# Nanobody recognition of a Bradymonadales Rieske (2Fe-2S) protein

Target, a Rieske (2Fe-2S) protein from Bradymonadales: MATREELLAQGFEEVCGLDEVGKVLPSRFKVGDRAVLLCMDGERVRAVDEICPHKSRSMAYGVIFDGKIICPHHQYAFDLETGRCDHRSAPVHVYEVVVEEERVWVRP

Starting nanobody, numbered sequentially along the chain: QLQLVESGGGLVQAGGSMRLSCAASGTIINYVVGWHRQAPGKQRELVAKIFRDATYYDDSVKGRFTISRDNTKNTVYLQMNSLKVEDTAVYYCAAIPFSDDGDFYWGQGTQVTVSS

Backbone model:
Amino acid sequence: MATREELLAQGFEEVCGLDEVGKVLPSRFKVGDRAVLLCMDGERVRAVDEICPHKSRSMAYGVIFDGKIICPHHQYAFDLETGRCDHRSAPVHVYEVVVEEERVWVRP
Amino acid sequence: QLQLVESGGGLVQAGGSMRLSCAASGTIINYVVGWHRQAPGKQRELVAKIFRDATYYDDSVKGRFTISRDNTKNTVYLQMNSLKVEDTAVYYCAAIPFSDDGDFYWGQGTQVTVSS
């Protein structure tokens, strides 16, 4: 169990409550100077860049399905754990996430 | 081509309520539909979005605004309660299908003015 002090020392930022993380529609938050999408992947919280690496479009209107975020613009699906795409797209950046006492922490 | 038409805007006193409607020309069940707003001199910002039964709200409107839909009427609603002067904006309905060309469809906008 990591303390708040330990998480801050490791560069994590407290973002939201666990109940604010989207199960179907990603939840958008600012983490540092970046826009991050928080997504439930089963019981795990995943965090990815908002900007789809294919054509640099926002995935804020994306849908979470089967451990992936599906970009609405060209239906590219990115694995929430690895960021890898099922097409010839570069991977989306995945952030490290810690859930502690029902609070979500993300390292930018 | 999906067409979106917003309605229900107007003038309302602070603390009041207003309901916006976004009527679509066809079936929208497999679209992510959202409400955006643009205040004078500001960028257009997402207010709320809905996909089937899942909803999302910007922090500025949580607890005050409710997005919902009626699939038999192909209409998405935004119920706005406890309105504040800072809610004054043109409100736009947007929808995006999951297709190869994934472009937004936008409505024309409806003005909401909240007076003190």

All structures and binding outcomes described here were predicted by computation, and none was measured.

## K49W+I50T+A94W+S99T

In the starting nanobody, K49 of CDR2 lay against target L25 and hydrogen-bonded to the backbone of P26 and A60. Binder I50, A94 and S99 only grazed the target. The modelled interface deteriorated sharply, and no reliable pose emerged. Losing the lysine's hydrogen bonds was a plausible cause, although the four mutations could not be separated.

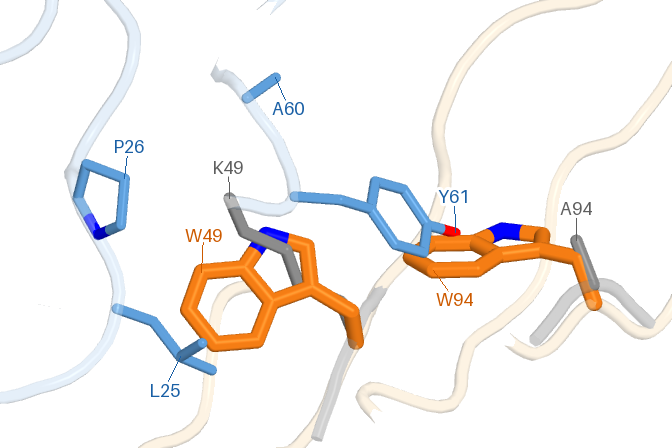
K49W and A94W are overlaid on the starting pose near target L25, P26, A60 and Y61, with old side chains gray, new ones orange and target residues blue. The close-ups each come from a single predicted structure, whose polar contacts are dashed; the text goes by what most predictions agree on, which may be fewer bonds.

## F98Y

F98 of CDR3 rested on target G62, V63, I70, P72 and Q75. Adding a hydroxyl to its ring was predicted to be deleterious and left the binding mode uncertain. This largely nonpolar patch probably offered little compensation for desolvating a polar group.

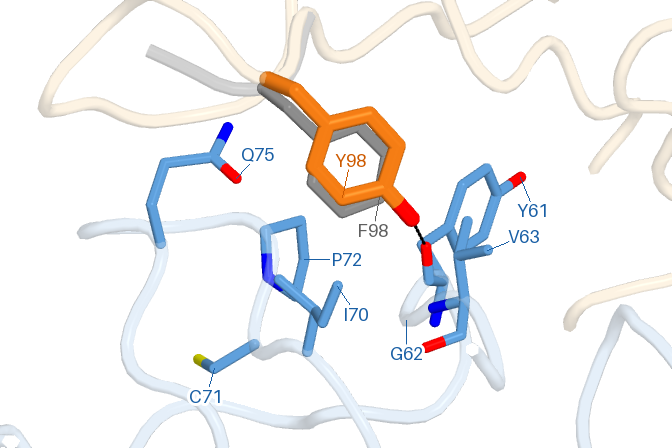
F98Y is shown among target V63, I70, P72 and Q75.

## G34I+I50V+I96S+F98Y

This mutant combined F98Y with a change at CDR3 residue I96, which contacted target Y61, P72 and H73, and changes at the marginal binder contacts G34 and I50. It greatly underperformed the starting design in silico and had no dependable pose. Serine may have sacrificed hydrophobic packing, but its share of the loss was unknown.

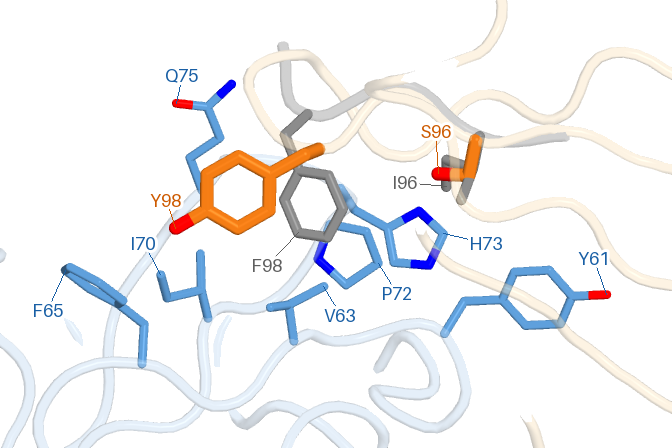
F98Y and I96S are overlaid on the starting pose near target Y61, V63, I70, P72 and H73.

## G34F

G34 of CDR1 made only glancing contact with target Y61. Phenylalanine here was expected to reduce affinity. The complex could not be placed with confidence, perhaps because the new ring competed for the tyrosine's space.

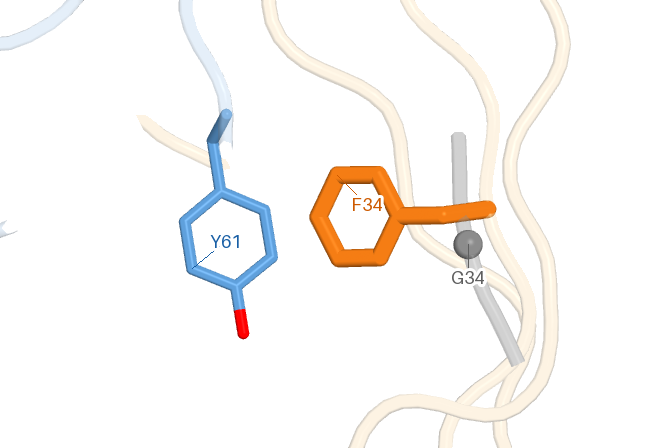
G34F is shown beside target Y61.

## V32D

V32 of CDR1 leaned against target L25 and Y61. Aspartate was predicted to be strongly deleterious, with no well-defined complex. The likely penalty was the burial of a charge between two hydrophobic surfaces.

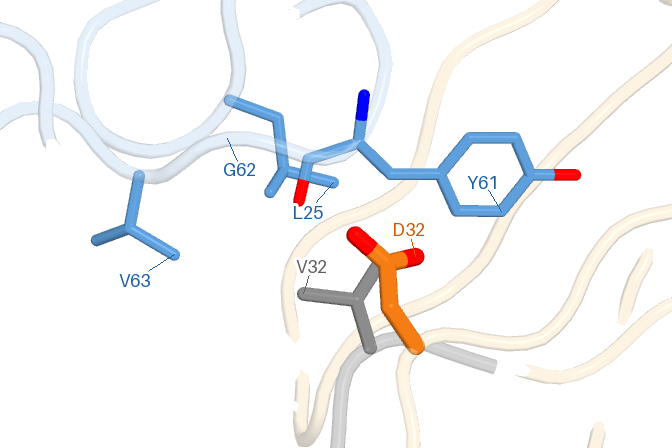
V32D appears with target L25, Y61 and V63.

## I50R

I50 of CDR2 only brushed target L25. Arginine was predicted to be neutral, so the starting design remained the current lead. The new residue was equally marginal, which probably explained the tolerance, although a few neighboring contacts shifted.

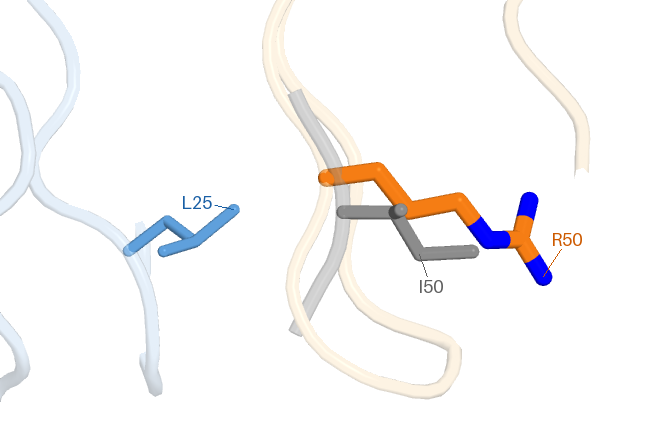
I50R is shown near target L25.

## Y56D

Y56 of CDR2 lay against target S27 and hydrogen-bonded to the backbone of R28. Aspartate was expected to enhance affinity greatly, and this mutant became the current lead.

D56 kept the packing against target S27 and formed a hydrogen bond to it, while binder F51 lost contact with target V24. A compact acceptor may have suited this strand better than a bulky ring, and the positive charge of target R28 may have helped, though no salt bridge appeared.

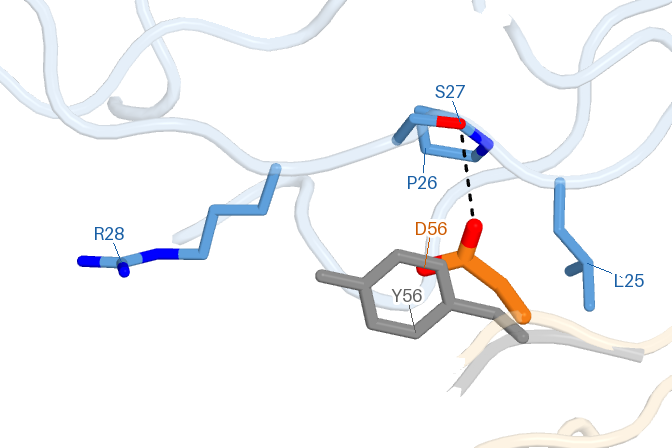
Y56D is shown alongside target L25, P26, S27 and R28.

## A54E+P97R+S99L+D100S

A54 of CDR2 touched target V24 and L25, while P97, S99 and D100 of CDR3 skimmed the target segment from P72 to Q75. The modelled interface improved, and all four mutations were carried forward.

E54 packed along target K23, V24 and L25 and hydrogen-bonded to the backbone of each. Binder L99 reached target I70, both L99 and S100 bonded through their backbones to target Q75, and binder R97 found no steady partner. Meanwhile, D56 exchanged its hydrogen bond to target S27 for one to the R28 backbone. Carboxylates are well suited to gathering a loop's amide groups, making E54 a likely contributor, but this mutant did not isolate it.

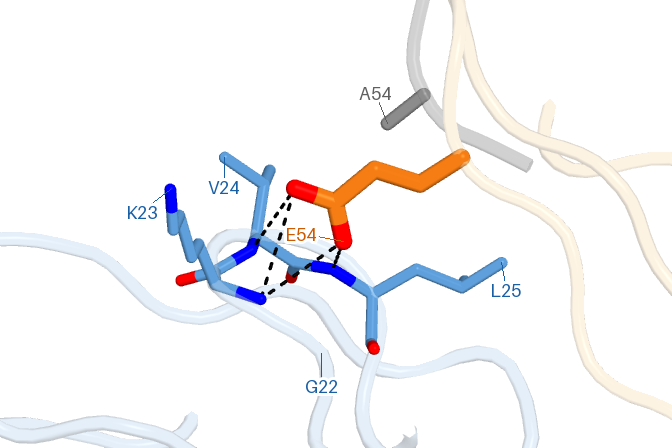
A54E is shown against target G22, K23, V24 and L25.

## I96V

In the current lead, binder I96 contacted target Y61 and P72. The valine mutant outperformed it in silico and took its place.

V96 kept both contacts. Binder F98 gained packing against target F65 and I70, as did binder F104 against target P72. A backbone hydrogen bond from G102 to target H73 and a salt bridge from D103 to target R57 were lost. Removing one carbon may have let CDR3 settle more closely onto the nonpolar surface.

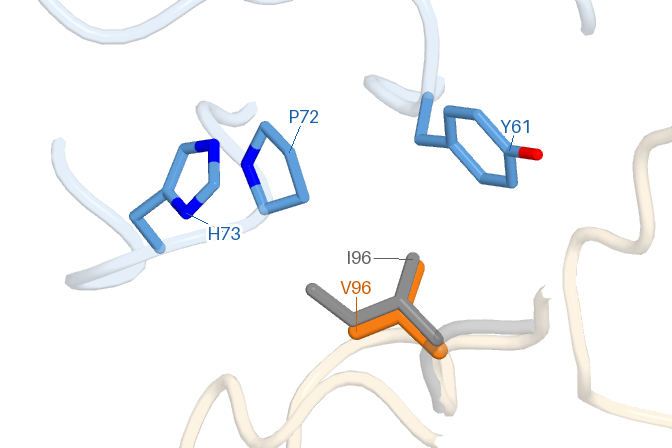
I96V appears with target Y61, P72 and H73.

## D58Q

D58 of CDR2 scarcely reached target R28. Glutamine left predicted affinity essentially unchanged and was not retained. It made no persistent target contact, suggesting that the original charge contributed little.

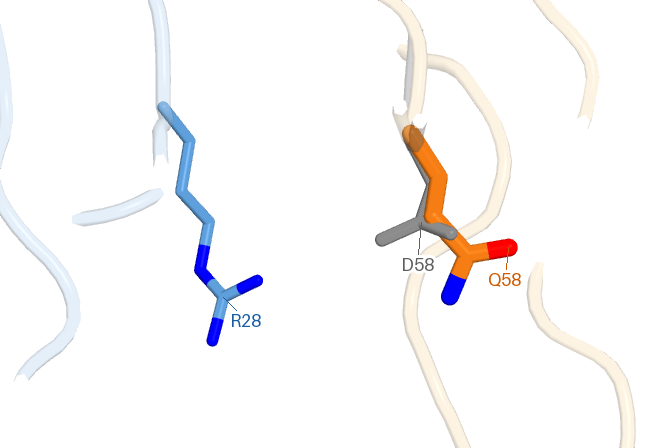
D58Q is shown near target R28.

## V33L

V33 of CDR1 sat at the fringe of target Y61. Leucine was predicted to be neutral, and the current lead stood. L33 remained peripheral, but binder F98 lost its packing against target F65 and I70. The contacts did not explain why this carried no evident cost.

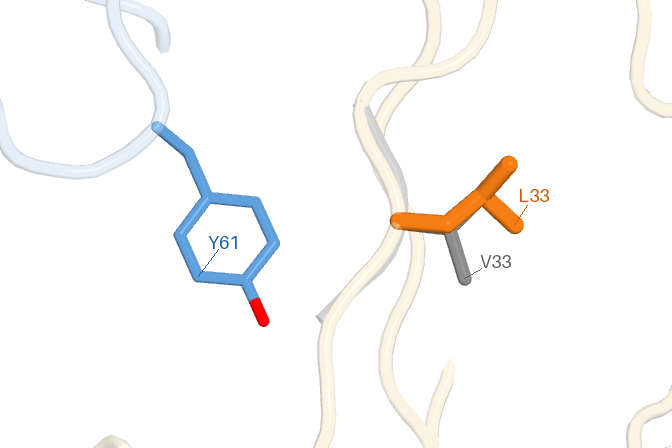
V33L is shown beside target Y61.

## G34V

By this stage, the backbone of binder G34 hydrogen-bonded to target Y61. With valine, the modelled interface deteriorated severely and no credible pose remained. Every larger residue tried here accompanied a loss, suggesting that glycine left necessary room for the tyrosine. Branching close to the backbone may have been especially awkward.

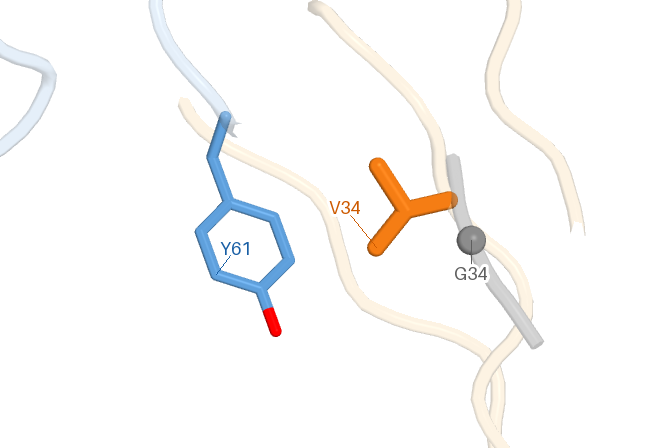
G34V appears next to target Y61.

## E54R+F98Y+S100Y+D101L

Binder E54 held the target loop from G22 to L25, and F98 covered target V63, F65 and I70. The backbone of S100 bonded to target Q75, while D101 grazed target H73 and Q75. Replacing all four was expected to reduce affinity greatly, and the pose became unreliable. Arginine's side chain could not accept hydrogen bonds as glutamate's did, and F98Y had already underperformed alone, so both were plausible contributors.

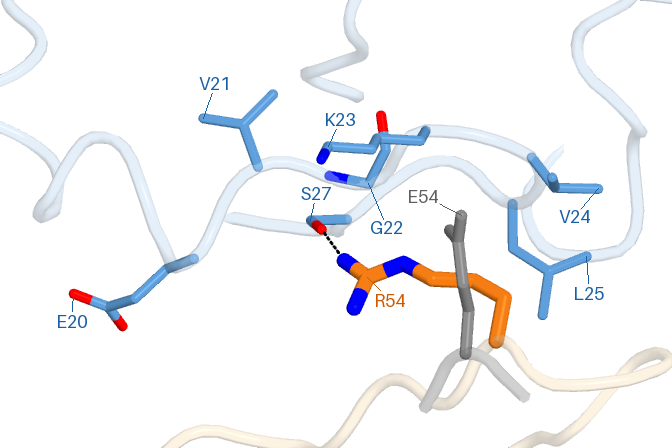
E54R is shown with target G22, K23, V24 and L25.

## V32A+E54Y+D58E+S100G

Here the loop-binding E54 changed together with binder V32, D58 and S100, which respectively contacted target Y61, brushed R28 and bonded to Q75. The mutant underperformed the current lead in silico.

A32 still touched target Y61, G100 kept the backbone bond, and E58 had no stable contact. Y54 lay against target V24 and L25 without any of glutamate's hydrogen bonds. That loss was the most evident explanation, although the other mutations may have contributed.

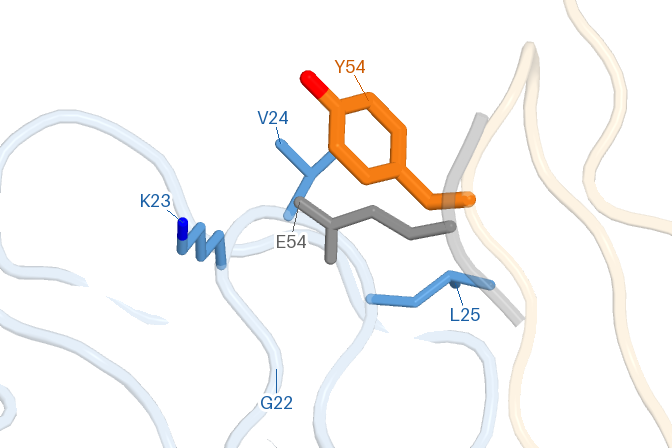
E54Y appears beside target G22, K23, V24 and L25.

## E54G

This mutation removed only the glutamate side chain that engaged target G22 through L25. It was predicted to be highly deleterious. G54 barely reached target V24 and L25, and in CDR3, F98 lost target F65 and F104 lost target P72. As a single mutation, it supported the role of E54 as an anchor, though glycine's flexibility may have added to the cost.

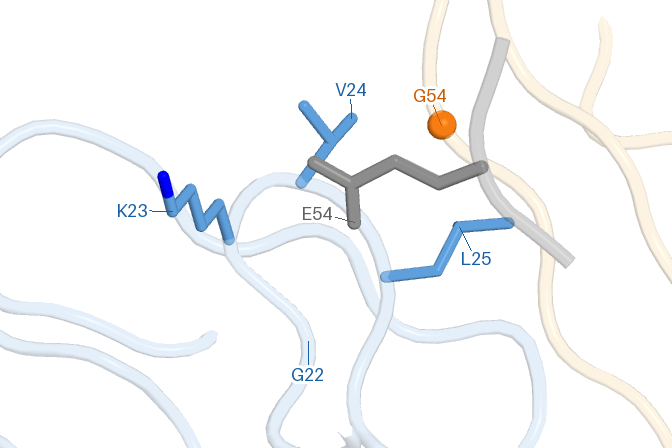
E54G is shown with target G22, K23, V24 and L25.

## F98L

The ring of binder F98 spanned target V63, F65 and I70. Leucine was expected to reduce affinity and was not kept. Of those three residues it reached only V63, and a new salt bridge from binder D58 to target R28 did not make up the difference. The patch apparently needed phenylalanine's breadth as well as its hydrophobicity.

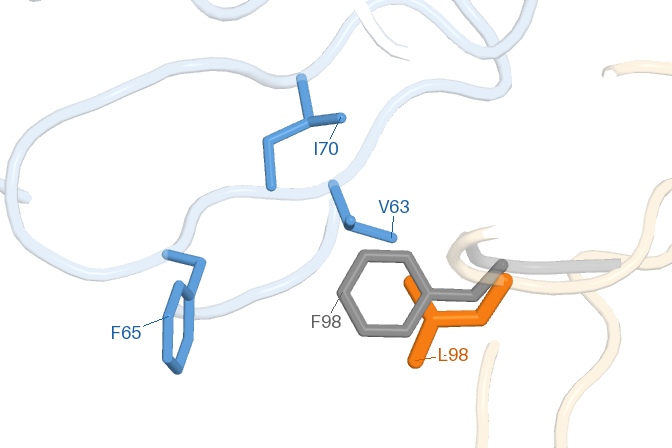
F98L appears among target V63, F65 and I70.

## The final design and the target's preferences

The best design overall carried A54E+Y56D+I96V+P97R+S99L+D100S. It far outperformed the starting nanobody in silico, with a confidently modelled interface.

Final sequence: QLQLVESGGGLVQAGGSMRLSCAASGTIINYVVGWHRQAPGKQRELVAKIFRDETDYDDSVKGRFTISRDNTKNTVYLQMNSLKVEDTAVYYCAAVRFLSDGDFYWGQGTQVTVSS

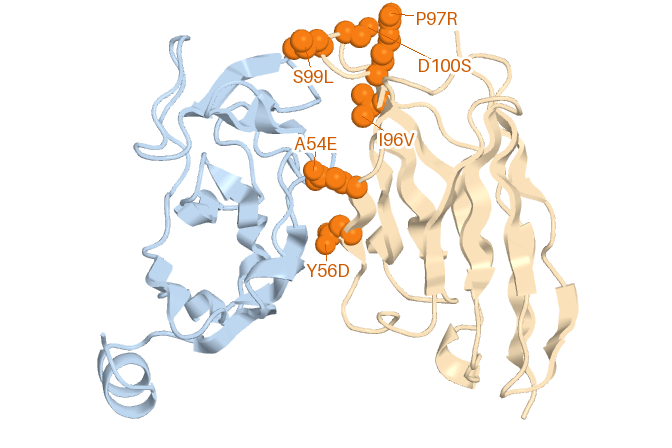
The whole final complex is shown with the target pale blue, the binder pale orange and the side chains that differ from the start as orange spheres.

The predictions favored two acidic CDR2 residues that recognized the target's backbone: glutamate at 54 for the K23 to L25 loop, and aspartate at 56 for the strand at S27 and R28. Nearby, binder K49 bonded to the backbone of target P26 and A60, F51 covered target V24, L25 and V63, and framework K62 paired with target E20.

Target Y61 was enclosed by binder V32, G34, H36, L46, V96 and F104. Here the models preferred a nonpolar residue at 32, glycine at 34 and valine over isoleucine at 96. The target patch of V63, F65 and I70 was best served by phenylalanine at 98, while position 100 engaged target Q75 through its backbone.

The single mutations at binder positions 33, 50 and 58 made little predicted difference. The models argued against an acid at 32, bulk at 34, loss of the glutamate at 54, and either a hydroxyl or a smaller aliphatic side chain at 98.